# Fitting a nanobody to a bacterial chemotaxis protein

The target is a bacterial chemotaxis protein, or possibly one domain of it. The site is mostly helical, a patch of aliphatic and aromatic side chains with polar and charged residues around it.

Target sequence: MKEFIEYLTRQIDAGRDDIMALEKDGRQDDADFAKVRTNIYEVCRTVTNALKDRPNAGAGAVKAQLERFRTAWQAALDKAREHGDARNIVVEETKLAALADVAAHFPEADR

Starting nanobody: QVQLVESGGGLVQAGGSLRLSCAASGADFEFMSMTWFRQAPGKEREFVAAVSPSGDSTTYLPSVKGRFTISRDNAKNTVYLQMSSLKPEDTAVYYCGGRYGSISKSDSLIDYWGQGTQVTVSS

Residues are numbered sequentially along each chain, without an antibody numbering scheme. Nothing here has been assayed: the structures and all effects on binding are a model's predictions.

The nanobody starts out gripping with two loops. In CDR1, Asp28 hydrogen-bonds to target Gln65, Glu30 forms a salt bridge with target Arg54, and Phe31 rests on target Val47 and Gln65. In CDR3, Tyr100 lies against target Val43, Phe69 and Trp73, and the backbones of Tyr100 and Ser102 hydrogen-bond to target Asn39. Further along, Leu109 meets target Val91, and Asp111 pairs with target Lys95 near the like-charged Glu92.

Each mutant is built on the best design so far, called the template, and compared with it.

## What does valine in place of Ser102 do?

The mutant ranks about the same, so the template stays. Serine hydrogen-bonds to target Asn39 through both backbone and side chain, whereas valine, which has no hydroxyl, only grazes it. The nanobody shifts, losing contacts with target Gln65 and Trp73 but also moving its Asp111 away from target Glu92. That relief may offset the losses.

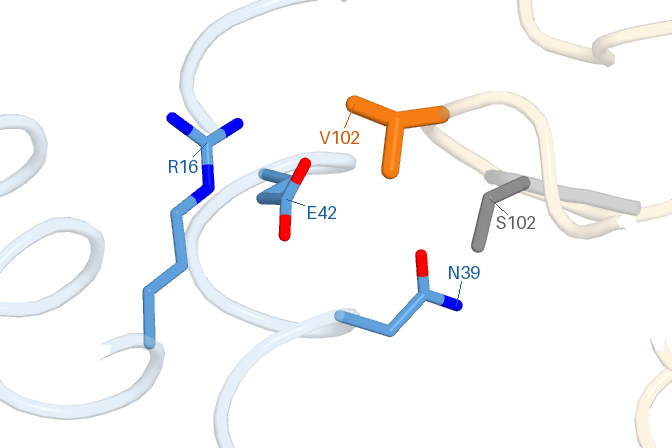
Valine in place of Ser102, with the old side chain gray, the new one orange, and target Arg16, Asn39 and Glu42 blue. The close-ups each come from a single predicted structure, whose polar contacts are dashed; the text goes by what most predictions agree on, which may be fewer bonds.

## How about asparagine in place of Tyr100 and isoleucine in place of Leu109?

This pair is computed to be unfavorable and is dropped. The mutant cannot be placed reliably on the target, so its contacts are unknown. A small, polar asparagine seems a poor substitute for a ring covering target Val43, Phe69 and Trp73, but isoleucine could also disturb the contact with target Val91.

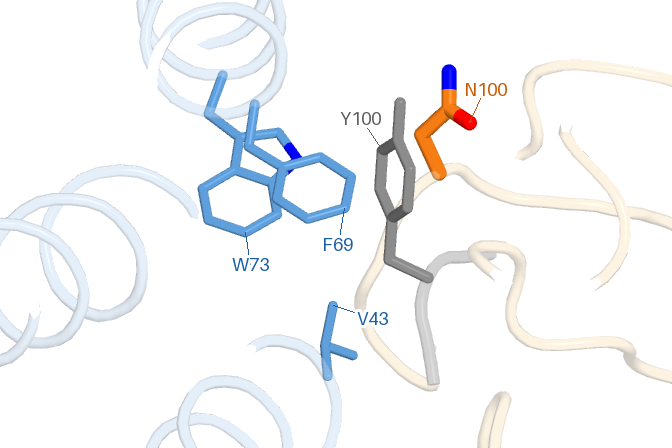
Asparagine in place of Tyr100, beside target Val43, Phe69 and Trp73.

## What follows from tyrosine in place of Asp28?

The mutant ranks worse. Aspartate in CDR1 accepts a hydrogen bond from target Gln65, and a bulky, neutral ring may be unable to take over that role. The predicted arrangement is too uncertain to confirm this.

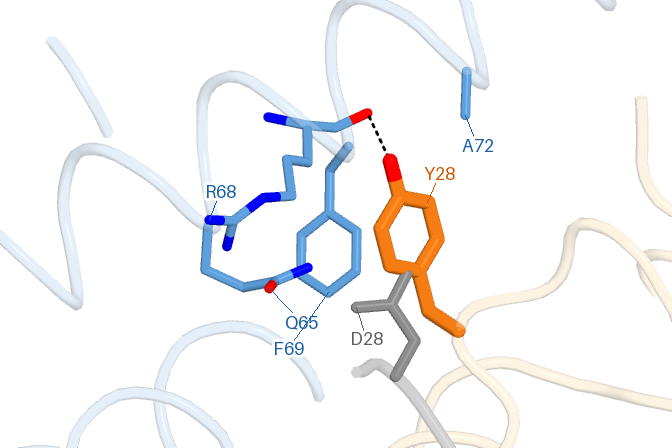
Tyrosine in place of Asp28, near target Gln65, Arg68, Phe69 and Ala72.

## What do tyrosines in place of Arg99 and Ser108 bring?

By the score, the mutant is about level with the template, which is kept. Both original CDR3 residues merely brush the target. Tyr108 now settles against target Val91, while Tyr99 finds no lasting partner. The nanobody also shifts, and its Ser102 loses a hydrogen bond to target Asn39, so the gain and loss may cancel.

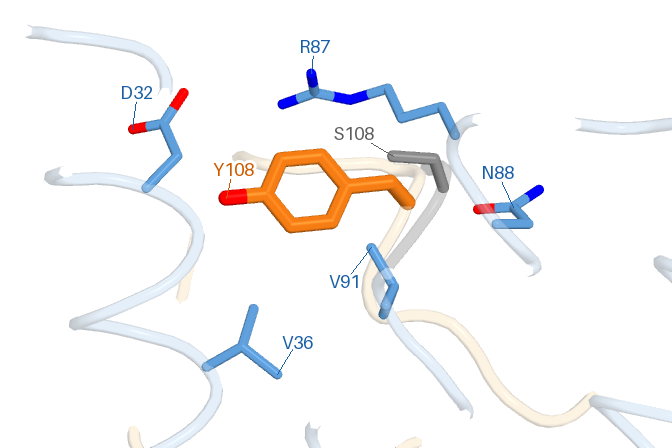
Tyrosine in place of Ser108, among target Asp32, Val36, Arg87, Asn88 and Val91.

## How do isoleucine in place of Tyr100 and aspartate in place of Gly101 fare?

The result is inferior by the score. No dependable structure emerges to explain it. Isoleucine removes the aromatic ring, and aspartate adds bulk and charge where glycine skims target Asn39 and Val43. Either change could be responsible.

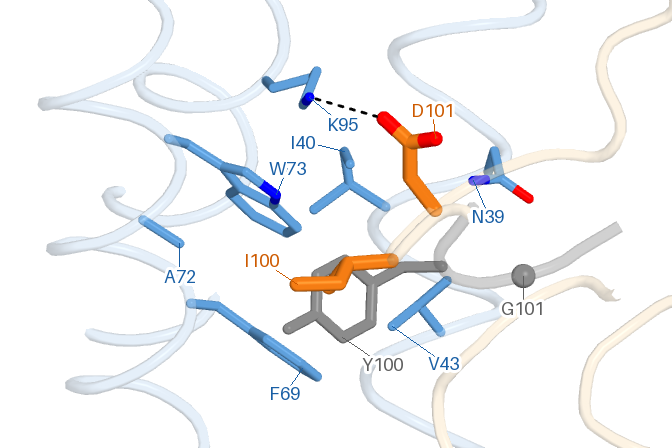
Isoleucine in place of Tyr100 and aspartate in place of Gly101, with target residues including Asn39, Val43, Phe69 and Trp73.

## What about aspartate in place of Gly101 with asparagine in place of Leu109?

This mutant ranks worse, and its position on the target is uncertain. Both changes put polar groups where the template approaches hydrophobic target residues, Val43 and Val91 respectively. Stripping water from such groups without giving them a partner is costly, which may be the trouble here.

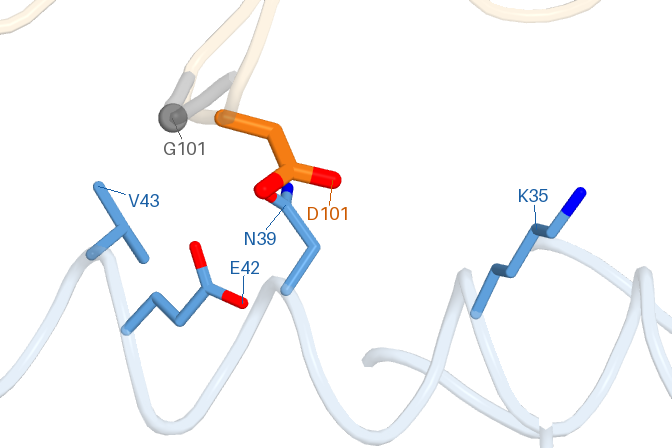
Aspartate in place of Gly101, overlaid on the template's pose beside target Lys35, Asn39, Glu42 and Val43.

## What happens with isoleucine in place of Phe31?

The change is computed to be unfavorable, leaving the starting design as the template. Phenylalanine lays a flat ring against target Val47 and Gln65, while isoleucine is shorter and branched. The new contacts cannot be read with confidence, but this single change suggests that hydrophobicity alone is not enough here.

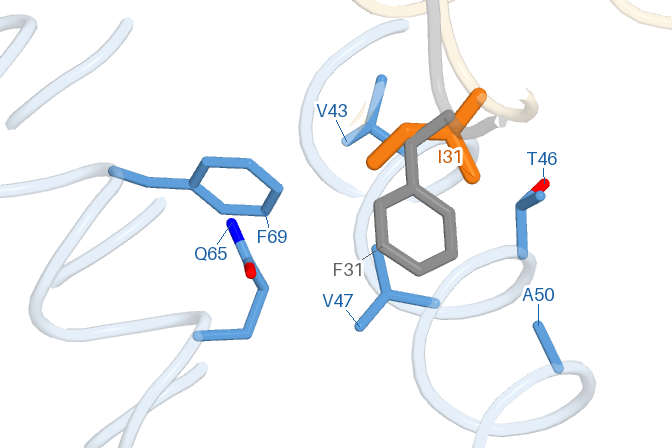
Isoleucine in place of Phe31, facing target residues including Val47, Gln65 and Phe69.

## What comes of arginines in place of Asp107 and Ser108?

The mutant ranks far better and becomes the template. Where Ser108 only grazes target Asn88, the long, positive Arg108 reaches target Asp32 and forms a salt bridge, despite the like charge of target Arg87 nearby. Position 107 has no steady contact before or after.

Elsewhere, Phe31 gains target Leu51, Arg99 hydrogen-bonds to target Asn39, and Leu109 leans on target Lys35, though Tyr100 leaves target Trp73. The salt bridge is a plausible source of the gain, but this mutant does not separate the two arginines.

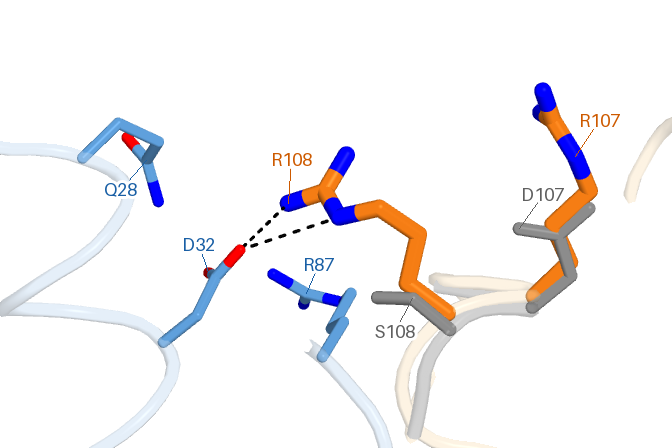
Arginines in place of Asp107 and Ser108, with the old binder overlaid on the new pose near target Gln28, Asp32 and Arg87.

## How do asparagine in place of Tyr100 and phenylalanine in place of Leu109 compare?

They are inferior to the new template by the score. Asn100 keeps the backbone bond to target Asn39 and touches target Trp73, but gives up tyrosine's packing against target Val43 and Phe69. Phe109 sits on target Asp32 instead of Lys35, and the nanobody's Arg99 loses its hydrogen bond. Uncovering the hydrophobic patch is a likely cost, although neither change is tested alone.

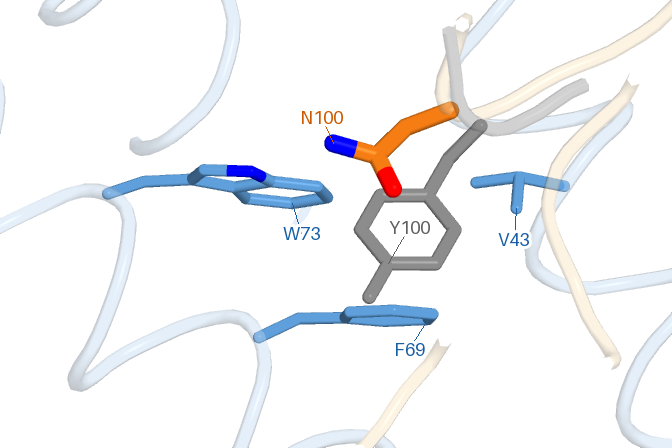
Asparagine in place of Tyr100, shown with target Val43, Phe69 and Trp73.

## What about leucine in place of Phe31 and alanine in place of Gly101?

The combination is computed to be strongly unfavorable, and it yields no trustworthy complex. Leucine may not span target Val47, Ala50, Leu51 and Gln65 as the ring does. Alternatively, even alanine's methyl group may crowd the interface or restrict a backbone shape that glycine allows.

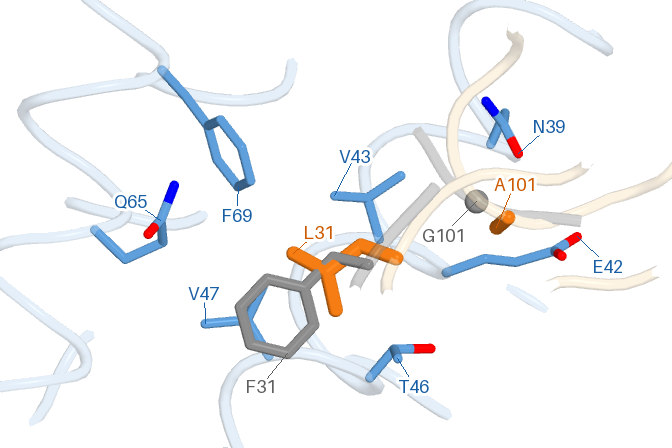
Leucine in place of Phe31 and alanine in place of Gly101, with target residues including Asn39, Val43, Val47 and Gln65.

## What does tryptophan in place of Gly101 do?

This mutant ranks far worse. Glycine passes close to target Asn39 and Val43, probably leaving little room for the largest side chain. Without a reliable placement that remains an inference, though it agrees with the mutants carrying aspartate or alanine here.

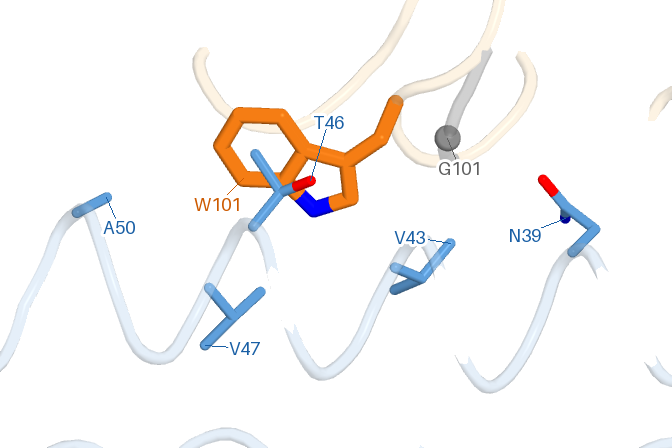
Tryptophan in place of Gly101, alongside target Asn39, Val43, Thr46, Val47 and Ala50.

## Where do threonine in place of Arg99 and glutamate in place of Tyr100 lead?

They give a design that is far inferior by the score. The nanobody sits differently, and neither position still bonds to target Asn39. Thr99 has no stable contact, while Glu100 touches target Ala72 and makes a backbone hydrogen bond with target Trp73. A carboxylate probably suits target Val43 and Phe69 poorly, but losing the arginine may matter too.

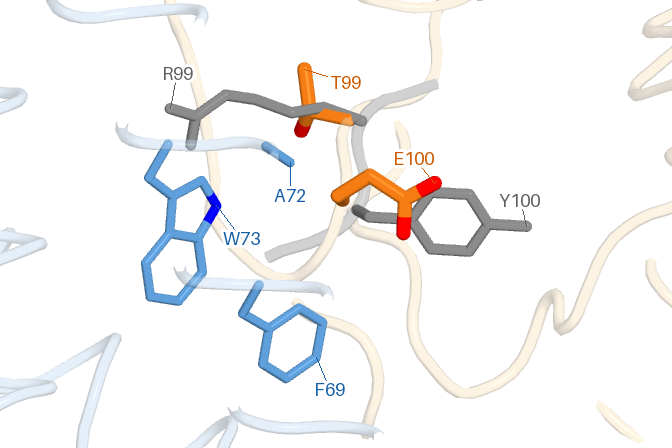
Threonine in place of Arg99 and glutamate in place of Tyr100, with the old binder overlaid on the new pose near target Phe69, Ala72 and Trp73.

## How do tyrosine in place of Phe31 and lysine in place of Arg108 fare?

The mutant ranks worse, conservative as both changes are. Tyr31 keeps target Val47 and Gln65 and adds Phe69, but loses Ala50 and Leu51, perhaps because its hydroxyl suits that nonpolar corner poorly. Lys108 stays positive, yet lies against target Arg87 with no salt bridge to Asp32. Either loss could account for the result.

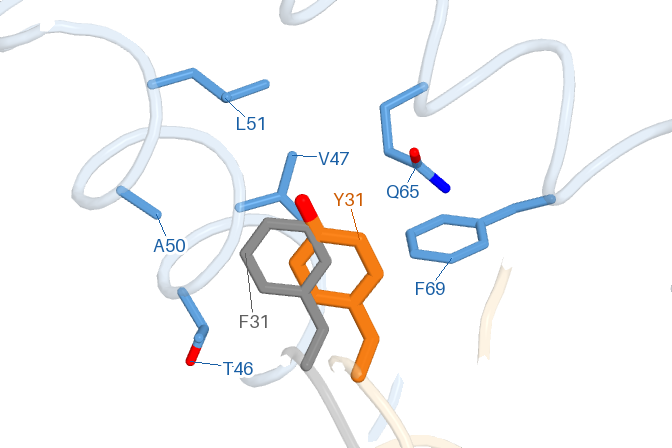
Tyrosine in place of Phe31, among target Thr46, Val47, Ala50, Leu51, Gln65 and Phe69.

## What follows from tyrosine in place of Arg99 and serine in place of Leu109?

Together they are computed to be highly unfavorable. In the template, Arg99 bonds to target Asn39 and Leu109 rests on target Lys35, but the mutant's contacts are too uncertain to describe. Tyr99 appears in an earlier, neutral mutant, which casts some suspicion on the small, polar serine, although that comparison involves a different template.

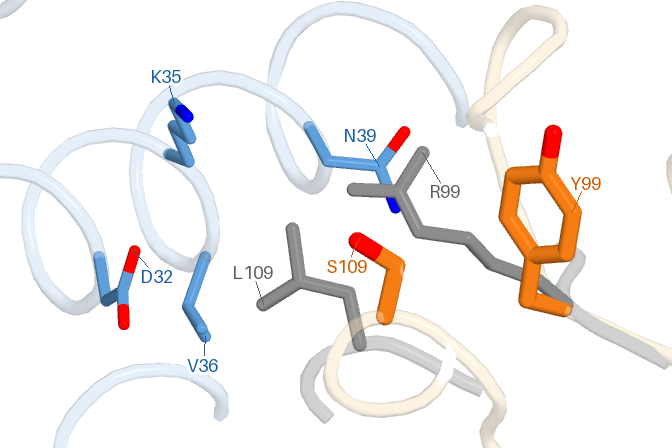
Tyrosine in place of Arg99 and serine in place of Leu109, overlaid on the template's pose by target Asp32, Lys35, Val36 and Asn39.

## What about tryptophan in place of Phe31 and aspartate in place of Ser52?

This mutant is superior by the score, and both changes enter the template. Trp31 keeps target Val47, Ala50, Leu51 and Gln65, extends to Thr46 and Phe69, and hydrogen-bonds to Gln65. An indole offers both a broad nonpolar face and an NH donor, which seems to suit this mixed surface.

Tyr100 also regains target Trp73, Arg108 adds a backbone bond with target Arg87, and Leu109 reaches target Asp32, while Arg99 loses its bond to target Asn39. Position 52, in CDR2, makes no steady contact either way, so tryptophan is the likelier contributor, though that is unproven.

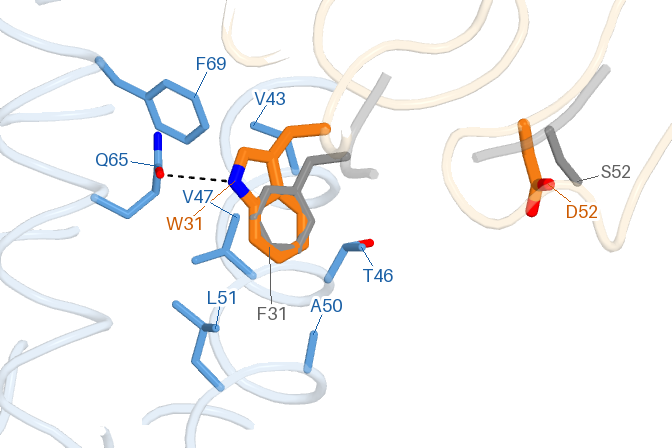
Tryptophan in place of Phe31 and aspartate in place of Ser52, with target residues including Thr46, Val47, Leu51, Gln65 and Phe69.

## What happens with threonine in place of Arg108?

The mutant ranks worse, so arginine stays. Short, neutral threonine only brushes target Asp32 and Arg87, giving up both the salt bridge and the backbone bond. Arg99 recovers its bond to target Asn39, evidently without making up the difference. This single change supports a role for Arg108 itself.

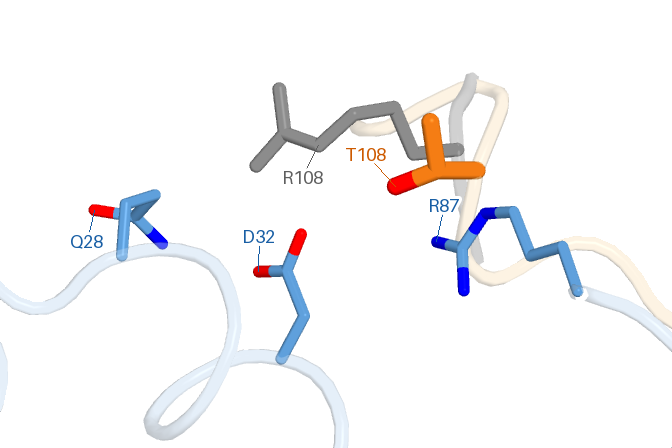
Threonine in place of Arg108, near target Gln28, Asp32 and Arg87.

## What do serine in place of Arg99 and glutamine in place of Ser102 bring?

The pair ranks far worse and is set aside. Ser99 no longer rests on target Asn39, and Gln102 engages target Glu42 but drops both of serine's bonds to Asn39. The backbone bonds from Tyr100 to target Asn39 and from Arg108 to target Arg87 also disappear. The loop seems to lose its anchor on Asn39, through either change or both.

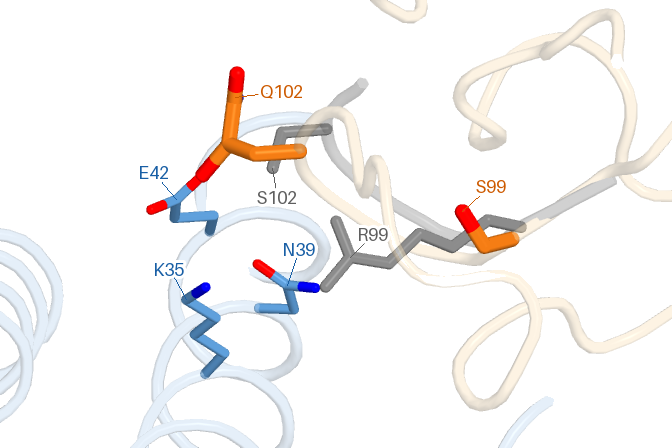
Serine in place of Arg99 and glutamine in place of Ser102, beside target Lys35, Asn39 and Glu42.

## What does valine in place of Ser102 do on this template?

Here the change is computed to be favorable, and it is kept. Valine gives up serine's side-chain bonds to target Asn39 and Glu42, but holds the backbone bond to Asn39 and packs against Glu42. The nanobody's Arg99 regains its hydrogen bond to target Asn39 as well.

On the starting design, the same change is neutral and that backbone bond is lost. The changes adopted since may steady the loop enough for valine's packing to count.

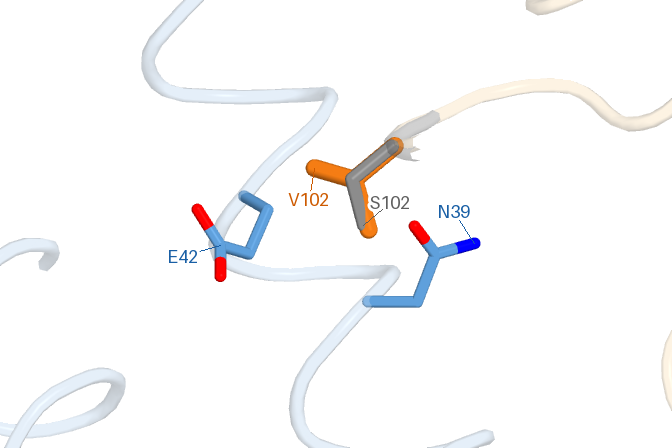
Valine in place of Ser102, next to target Asn39 and Glu42.

## The resulting nanobody

The best design carries Trp31, Asp52, Val102, Arg107 and Arg108. It ranks far better than the start, and its interface is predicted with confidence.

Final sequence: QVQLVESGGGLVQAGGSLRLSCAASGADFEWMSMTWFRQAPGKEREFVAAVDPSGDSTTYLPSVKGRFTISRDNAKNTVYLQMSSLKPEDTAVYYCGGRYGVISKSRRLIDYWGQGTQVTVSS

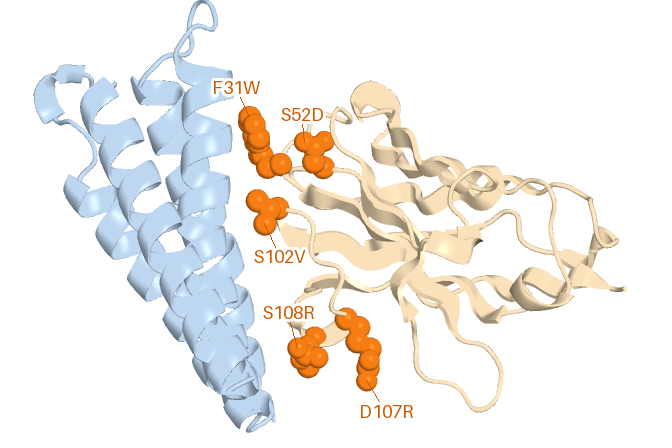
The whole final complex, with the target pale blue, the nanobody pale orange, and side chains that differ from the start as orange spheres.

## What this target wants from a binder

In CDR1, the predictions favor a large aromatic at position 31, with tryptophan covering the target patch around Val47, Leu51 and Phe69. Acidic residues lie beside it, Asp28 pairing with target Arg68 and Gln65, and Glu30 with target Arg54.

In CDR3, they favor a close hold on target Asn39, through the side chain of Arg99 and the backbone at positions 100 and 102. Tyrosine at 100 covers the target's aromatics, glycine at 101 appears to let the loop lie close, and valine suits 102 when its backbone bond survives. Arginine at 108 reaches target Asp32, Leu109 packs against target Asp32 and Lys35, and Asp111 pairs with target Lys95. The nanobody's Asp52 and Arg107 have no demonstrated role of their own.

The predictions argue against isoleucine at 31, tyrosine at 28, tryptophan at 101 and threonine at 108. Less directly, since the evidence comes from paired changes, they discourage replacing Tyr100 or Leu109, adding even a small side chain at 101, or loosening the backbone bonds to target Asn39.